The target was a bacterial copper resistance protein D domain-containing protein: MPETLLKTLHLLSLFVWIGGMVFAHFFLRPSLAVLEPPQRLALMTAVLGRFFRAVTVAAPLAWLSGALLIGRAAQAVAASGGSLQLPLYWHLMAGGGTLMLAVYAWIRLVPYRALVAAVGQGNGPAGAAALARVRTAVAFNLGLGTAILLTALMRWPA

The starting design was a 93-residue minibinder: DREAIVILKIILAALEFYYDQDVNFLKELKKAKRKLKKKMREAEKKGEESEETKKKYEKKLKNLEENIKFVEKVKKILKKIIEKVKKIIEKIE

In silico complex, binder last:
Amino acid sequence: MPETLLKTLHLLSLFVWIGGMVFAHFFLRPSLAVLEPPQRLALMTAVLGRFFRAVTVAAPLAWLSGALLIGRAAQAVAASGGSLQLPLYWHLMAGGGTLMLAVYAWIRLVPYRALVAAVGQGNGPAGAAALARVRTAVAFNLGLGTAILLTALMRWPA
Amino acid sequence: DREAIVILKIILAALEFYYDQDVNFLKELKKAKRKLKKKMREAEKKGEESEETKKKYEKKLKNLEENIKFVEKVKKILKKIIEKVKKIIEKIE
């Protein structure tokens, strides 16, 4: 698969995933103050539902394209007898991405389900608690994804 | 629940791909180890080794062996995680 195609898929997928987390965490969440509490929960539940459907597609594409890009570089260096630091770099990148996928799965299957249930029952306190758990886990993934991106752009020392 | 199964199967596919990449990495690391040992034997026969060069080769070999141990350990952990995820999917299905 051409390197340009892999880079394009990787960047577009990151636009959706990382960019969506940035928007939700830094722009949307603080702006909910203009709404009454029940409407805050209802809006966030709907927005997160749409966003998570996009992430279900974007996250695997980002992971696979990134893994193939790094794997090609690691195989080339290993074949030439290059730096022994590449196994560490590869595992940092792939392991970090895998952790992000696992955290996404947890968010989707645990606190987000609790949020949906609480909104459906009109349980404001349970909904607020569930939303807080989603927010914290999204912030963690955003931080992890940003660290992975910065590491990839800085090209780990050989 | 169908949604949970879909998400877990995506995780499983990513884990299995990761495992396969570690198998390939181990093959390349072991090949690099053999090449380095061959270089070290050839340099020793020629008598061209400075003390500094000899220490550099020995450090590279040690790092390579440590990396092989590390990747083998991660591969083993990934196998265990893959099996646990498969069991979870089976219980839901």
């Amino acid at each position: 698969m051409p390197e340009t195609l892999l880079k394009t898929l990787h960047l577009l997928s990151l636009f959706v995933w990382i960019g969506g987390m940035v928007f939700a965490h830094f722009f949307l969440r603080p702006s909910l103050a203009v709404l009454e509490p029940p409407q805050r929960l209802a809006l966030m539940t709907a927005v997160l539902g749409r966003f998570f459907r996009a992430v279900t597609v974007a996250a695997p594409l980002a992971w696979l394209s990134g893994a193939l890009l790094i794997g090609r570089a690691a195989q080339a260096v290993a074949a030439s007898g290059g730096s022994l630091q590449l196994p560490l770099y590869w595992h940092l990148m792939a392991g970090g991405g895998t952790l992000m996928l696992a955290v996404y799965a947890w968010i989707r299957l645990v606190p987000y389900r609790a949020l949906v249930a609480a909104v459906g029952q009109g349980n404001g306190p349970a909904g607020a608690a569930a939303l807080a758990r989603v927010r914290t886990a999204v912030a963690f993934n955003l931080g992890l994804g940003t660290a992975i991106l910065l590491t990839a752009l800085m090209r780990w020392p050989a | 629940d169908r949604e949970a199964i879909v998400i877990l199967k995506i995780i499983l596919a990513a884990l299995e791909f990761y495992y396969d990449q570690d198998v390939n990495f181990l093959k390349e690391l072991k090949k690099a180890k053999r090449k380095l040992k061959k270089k070290m034997r050839e340099a020793e026969k020629k008598g061209e080794e400075s003390e500094e060069t000899k220490k550099k080769y020995e450090k590279k070999l040690k790092n390579l062996e440590e990396n092989i141990k590390f990747v083998e350990k991660v591969k083993k952990i990934l196998k265990k995680i893959i099996e646990k995820v498969k069991k979870i999917i089976e219980k839901i299905e």

The site was a largely hydrophobic, helical surface of the target, with Arg108, Leu109 and Arg113 at one end, Trp63, Trp90 and His91 toward the middle, and Gln75, Ala78, Pro87 and the Leu84 loop at the other end. The binder's first helix ran along it, pairing Asp1 and Glu3 with the arginines and presenting Ile7, Ile11, Phe17, Tyr18 and Phe25 to the nonpolar surface. Its second helix met target Leu84, Pro87 and His91. All structures and binding outcomes described here were computed, and none was measured. Mutations refer to the binder, and each trial was compared with the parent sequence, the best design up to that point.

In trial 1, the binder carrying Ile7Asp + Leu29Phe was predicted to bind less well than the parent sequence. Ile7 had rested against target Ala105, Arg108 and Leu109, and Leu29 against target Pro87, but the variant could not be placed reliably. Burying a carboxylate in a nonpolar contact was a plausible cost, even with an arginine nearby. The pair was discarded.

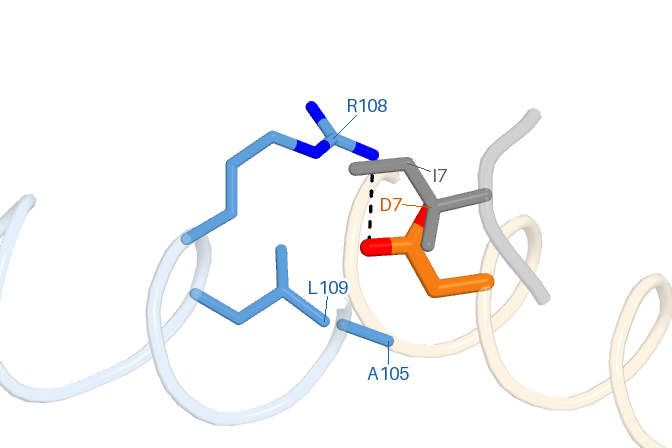
Ile7Asp beside target Ala105, Arg108 and Leu109, with the old side chain gray, the new one orange and target residues blue. Only one of the repeated predictions is pictured each time, with dashes for its possible hydrogen bonds; the text goes by what most predictions agree on, which may be fewer bonds.

With Ala4Leu + Ile7Leu + Gln21Ile in place in trial 2, predicted binding fell. In the parent sequence, which was retained, Ala4 and Ile7 shared target Leu109, and Gln21 lay against target Trp90. No dependable model of the new complex emerged, so crowding at position 4 or a poor fit of the branched isoleucine at 21 remained conjecture.

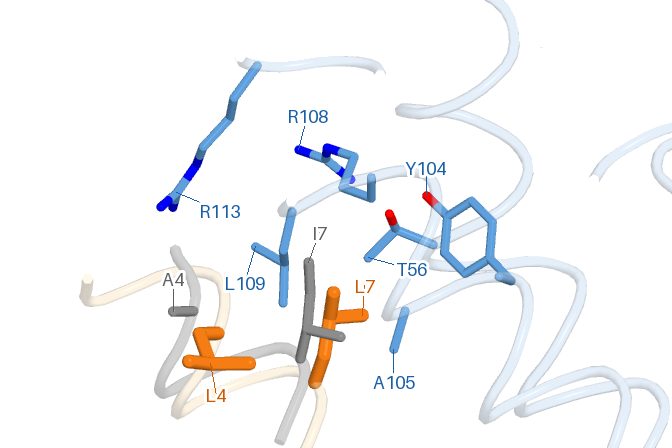
Ile7Leu and Ala4Leu near target Ala105, Arg108, Leu109 and Arg113.

With the parent sequence as the baseline, Ile7Leu + Phe70Leu raised predicted affinity in trial 3. Leu7 kept the partners of isoleucine, while Leu70 reached target Pro87 and Leu88 as well as His91, which phenylalanine had already touched. Binder Leu15 and Tyr18 picked up target Thr98 and Trp90, respectively, although binder Glu28 and Val71 lost their contacts. The smaller, nonplanar leucine may have fitted better around target Pro87. Both mutations were carried forward.

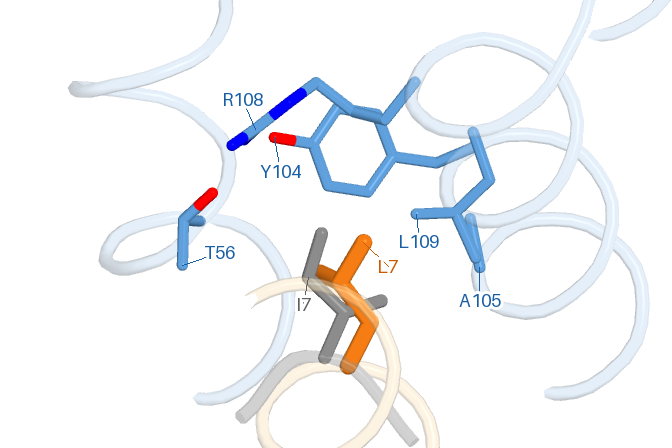
Ile7Leu among target Tyr104, Ala105, Arg108 and Leu109.

Computationally, the binder carrying Tyr18Trp + Lys84Ala in trial 4 bound more favorably than the parent sequence. Trp18 occupied the same pocket, lined by target Trp63, Trp90, His91, Ala94 and Gly95, but gave up the tyrosine's hydrogen bond to His91. The larger indole probably filled this space more completely. Binder position 84 had no persistent contact in either form, although alanine could have stabilized the helix. Both mutations were kept.

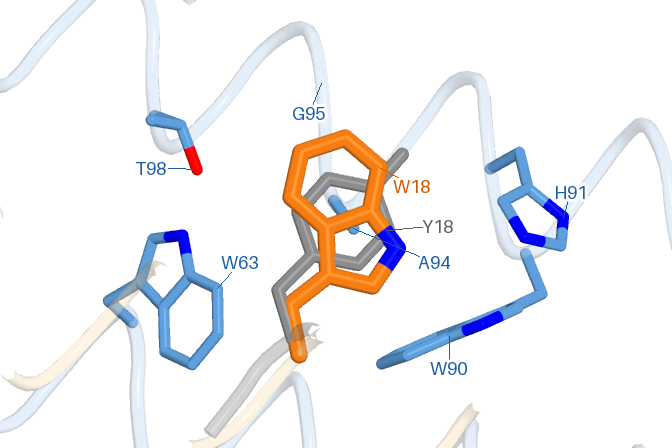
Tyr18Trp with target Trp63, Trp90, His91, Ala94 and Gly95.

In trial 5, with Leu7Val + Phe25Thr in place, modelled binding fell sharply. Leu7 had spanned target Tyr104, Ala105, Arg108 and Leu109, whereas valine reached only Ala105. Thr25 hydrogen-bonded to target Gln75 but surrendered the ring's contacts with Ala74, Ala78, Pro87 and His91. The salt bridge from binder Glu3 to target Arg113 also disappeared. Shorter side chains apparently weakened packing at both ends of the site, and neither was adopted.

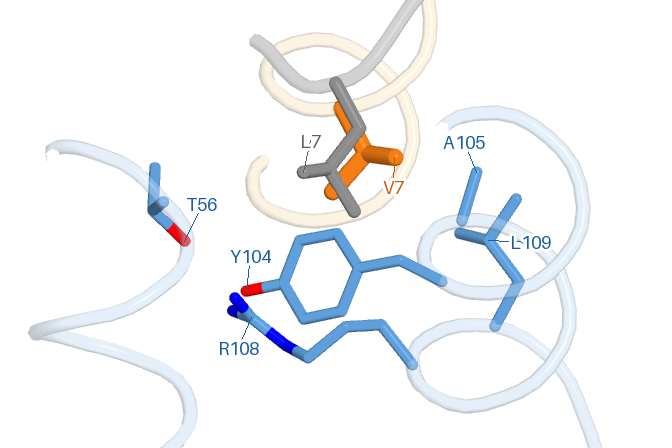
Leu7Val facing target Tyr104, Ala105, Arg108 and Leu109.

Relative to the parent sequence, Glu3Arg + Phe17Asn + Phe25Tyr greatly lowered predicted affinity in trial 6 and was rejected. Glu3 had paired with target Arg108 and Arg113, Phe17 had covered target Trp63, Leu64, Ala67 and Leu68, and Phe25 had filled the region around target Ala74. The variant's position on the target was uncertain, but charge repulsion at 3 and lost hydrophobic surface at 17 were likely contributors.

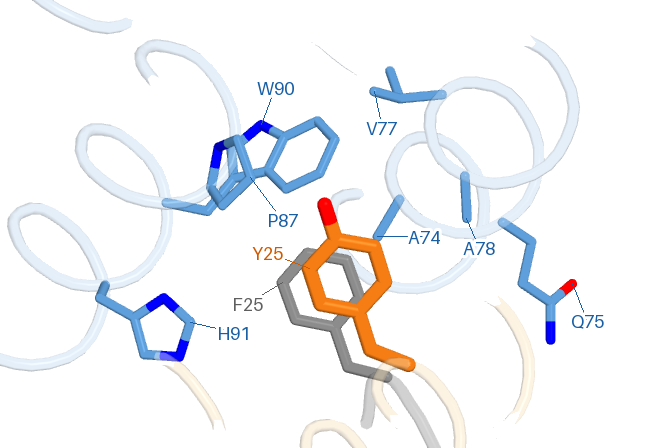
Phe25Tyr near target Ala74, Gln75, Ala78, Pro87 and His91.

The binder carrying Asp1Lys + Phe17Met in trial 7 was computed to bind less favorably than the parent sequence. Lys1 only grazed target Arg113, with which aspartate had formed a salt bridge. Met17 held target Trp63, Leu64 and Leu68 but not Ala67. Either the charge reversal or the exchange of a flat ring for a flexible chain could have been responsible, and both were dropped.

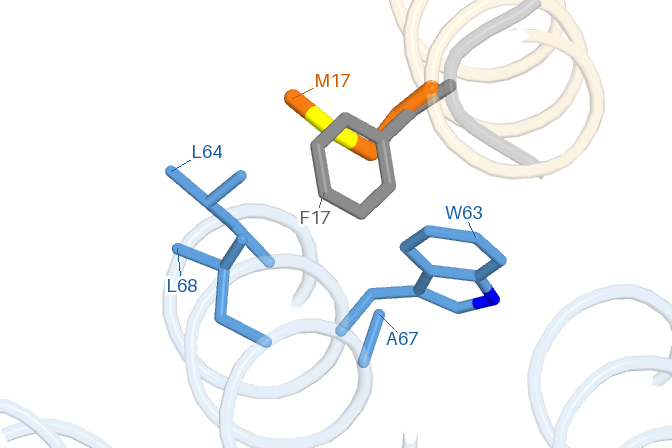
Phe17Met against target Trp63, Leu64, Ala67 and Leu68.

With Asp1Glu + Leu15His + Glu66Ile in trial 8, predicted binding dropped steeply. Glu1 preserved the charge but not the salt bridge to target Arg113, and binder Glu3 lost that partner too. His15 stayed on target Thr98, as leucine had, and Ile66 turned a glancing contact with target Leu84 into packing. The lost ion pairs, or the more polar residue at 15, may have outweighed that gain. The parent sequence stood.

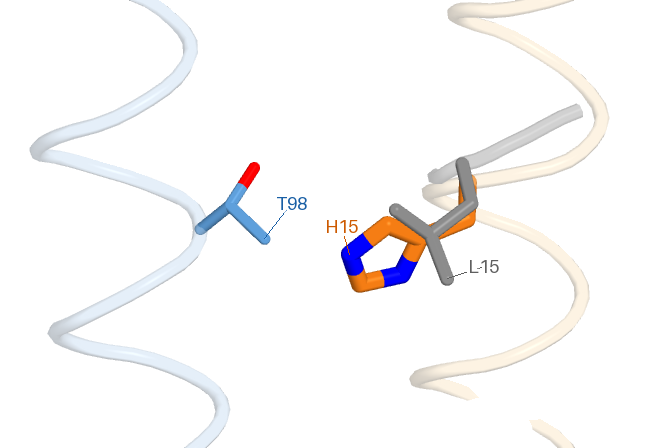
Leu15His next to target Thr98.

Against the same baseline, Glu3Phe + Ala14Gly lowered expected affinity by a wide margin in trial 9 and was set aside. No trustworthy binding arrangement was obtained. Phenylalanine could not reproduce the salt bridges of Glu3, and glycine removed the methyl group that had touched target Trp63, possibly loosening the binder's helix as well.

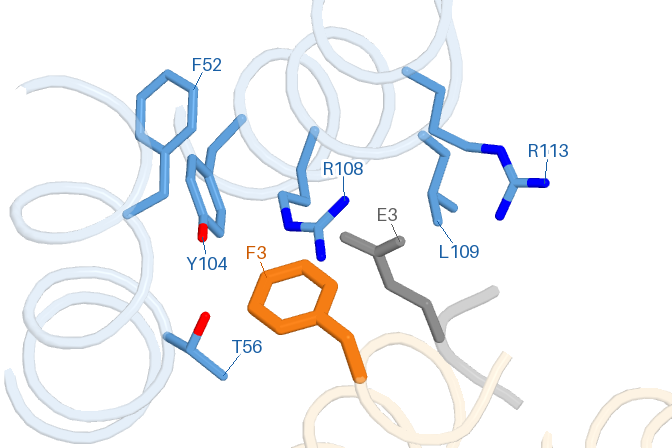
Glu3Phe near target Tyr104, Arg108, Leu109 and Arg113.

In the computed comparison for trial 10, the binder carrying Glu3Ala + Val74Leu bound far less well than the parent sequence. Ala3 merely brushed target Leu109 and Arg113, and the glutamate's salt bridges were gone. Binder position 74 contacted target His91 with either side chain. This pointed to the missing carboxylate, although a cost from the larger Leu74 was not excluded. Neither mutation was kept.

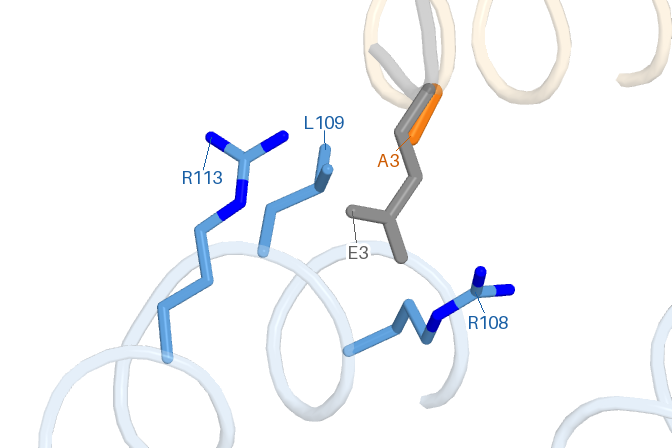
Glu3Ala opposite target Arg108, Leu109 and Arg113.

With Ala14Ile + Phe17Tyr in place in trial 11, predicted binding stayed about level. Ile14 lay on target Trp63 as alanine had, and Tyr17 retained target Trp63 and Leu64 while losing Ala67 and Leu68. Packing also thinned at binder Leu7, Ile11 and Asn67. The contacts did not explain why these losses were tolerated, and the parent sequence was unchanged.

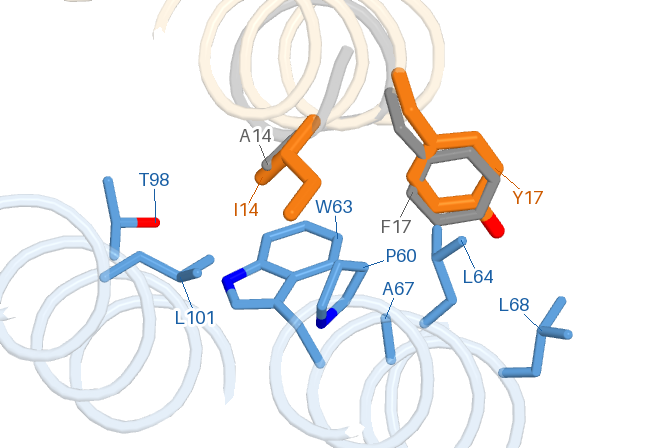
Phe17Tyr and Ala14Ile around target Pro60, Trp63, Leu64, Ala67 and Leu68.

Compared with the parent sequence, Glu3Ile + Ala14Leu + Val74Ala reduced modelled affinity in trial 12 and was not retained. Ile3 still leaned on target Arg108 but could not pair with its charge. Leu14 reached target Pro60 in addition to Trp63, and binder Ala74 remained on target His91. Binder Leu7 and Ile11 lost target Tyr104 and Ala102, respectively. The extra packing at 14 seemingly did not compensate for the absent acid.

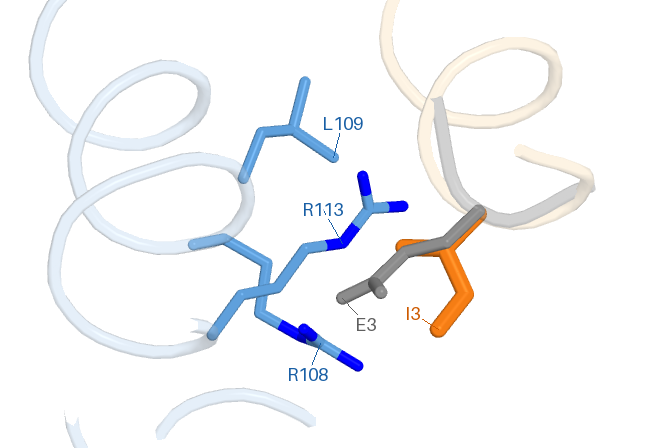
Glu3Ile beside target Arg108, Leu109 and Arg113.

In trial 13, the binder carrying Ala4Tyr + Glu28Met was predicted to bind much more weakly than the parent sequence. Tyr4 kept the contact of alanine with target Leu109, and Met28 reached target Ala79, where glutamate had held no stable contact. These changes did not account for the result, although a bulky residue at 4 had also accompanied the decline in trial 2. The pair was discarded.

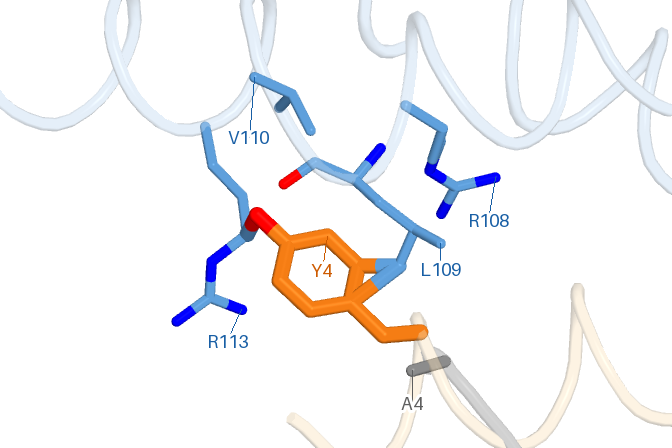
Ala4Tyr near target Arg108, Leu109, Val110 and Arg113.

With Phe25Arg + Leu29Phe in trial 14, computed binding was essentially unchanged, and the parent sequence was retained. Arg25 only skimmed target Gly71 and Trp90, in place of the broad packing of phenylalanine. Position 29 switched from target Ala78 to Pro87. The new ring, one helical turn along, may have made up for the one removed.

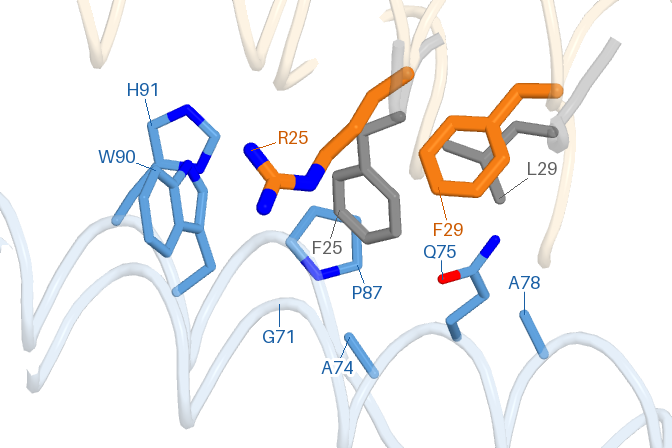
Phe25Arg and Leu29Phe with target Gly71, Ala78, Pro87 and Trp90.

Starting from the parent sequence, Glu28Thr + Leu64His + Asn67Met raised predicted affinity in trial 15. Unlike glutamate, Thr28 engaged the target, hydrogen-bonding to Gln75 and nestling against Ala78 and Ala79. His64 kept target Gly81 and added Leu84. Met67 gave up a hydrogen bond to the backbone of target Gly82 but extended its packing from Leu84 and Pro87 to Leu88, which binder Leu70 released. Together the mutations appeared to fit this end of the site more closely, and all were carried forward.

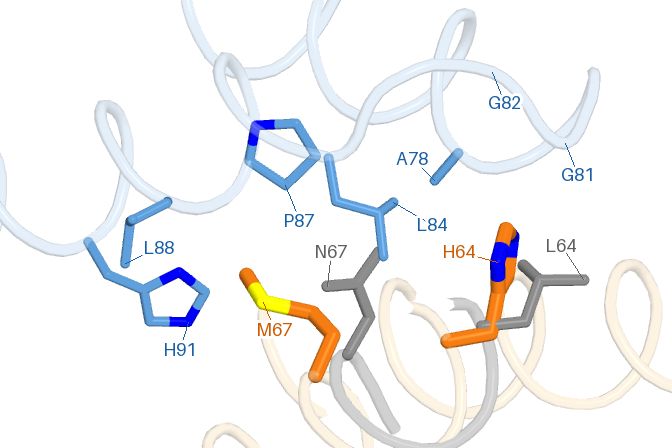
Asn67Met and Leu64His around target Gly81, Gly82, Leu84, Pro87 and Leu88.

Computationally, the binder carrying the reversions Leu7Ile + Met67Asn in trial 16 compared unfavorably with the parent sequence. Ile7 lost target Tyr104, Asn67 lost target Leu88, and binder His64 left target Leu84. Renewed packing by binder Leu29 and Leu70 apparently did not offset this. The result suggested that the reach of Leu7, Met67 or both mattered, and both stayed.

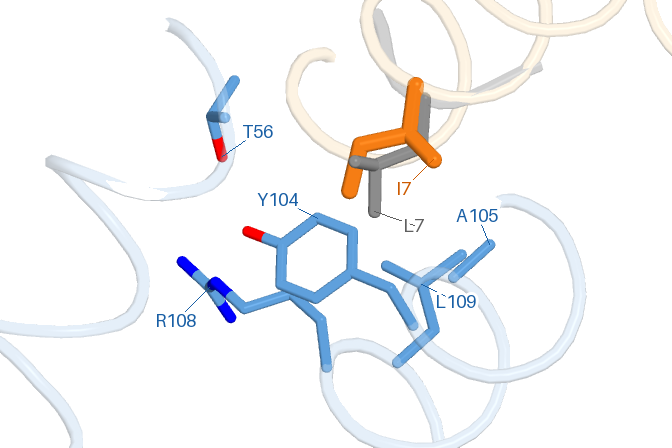
Leu7Ile among target Tyr104, Ala105, Arg108 and Leu109.

With Asp22His + Phe25Thr in place in trial 17, predicted binding declined. His22 still hydrogen-bonded to target His91, but its packing moved to Trp90. Thr25 kept only target Trp90, losing Ala74, Gln75 and His91. Binder Gln21, Leu29 and Leu70 gained contacts, yet the removal of the ring, with no replacement nearby, probably cost more. The mutations were not adopted.

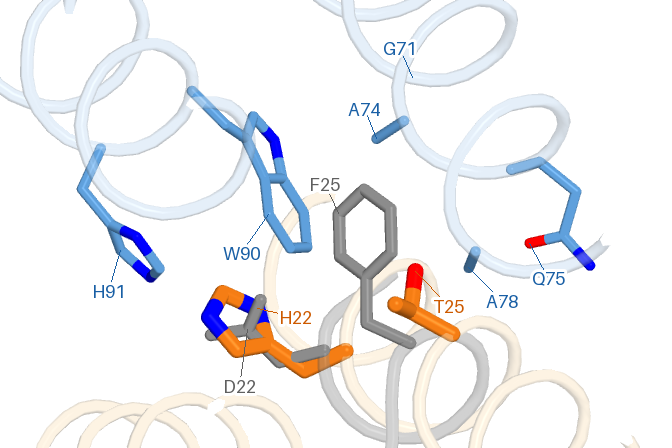
Phe25Thr and Asp22His near target Ala74, Gln75, Trp90 and His91.

The best design overall was that of trial 15: DREAIVLLKIILAALEFWYDQDVNFLKTLKKAKRKLKKKMREAEKKGEESEETKKKYEKKLKNHEEMIKLVEKVKKILKKIIEAVKKIIEKIE

It carried Ile7Leu + Tyr18Trp + Glu28Thr + Leu64His + Asn67Met + Phe70Leu + Lys84Ala. Its interface was modelled with confidence, and it was predicted to bind far better than the starting design.

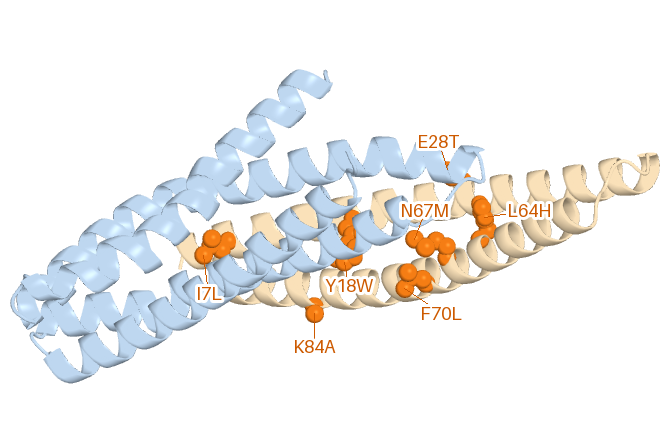
The final complex, with the target pale blue, the binder pale orange and side chains that differ from the start as orange spheres.

Because mutations were always tested in groups, the preferences at single positions were inferred. At the basic end of the site, the predictions favored binder Asp1 and Glu3 opposite target Arg108 and Arg113, a small residue at 4, and a leucine at 7 able to reach target Tyr104. In the middle, they favored an aromatic ring at 17 and tryptophan at 18 around target Trp63, Trp90 and His91, with binder Asp22 hydrogen-bonded to that histidine. At the far end, they favored phenylalanine at 25, threonine at 28 beside target Gln75, and histidine at 64 and methionine at 67 against the target's Leu84 region, together with leucine at 70.

The changes to avoid, according to the predictions, were replacing either N-terminal acid, adding bulk at 4, placing a short or charged side chain at 7, losing the ring at 17, and removing the ring at 25 without supplying another close by.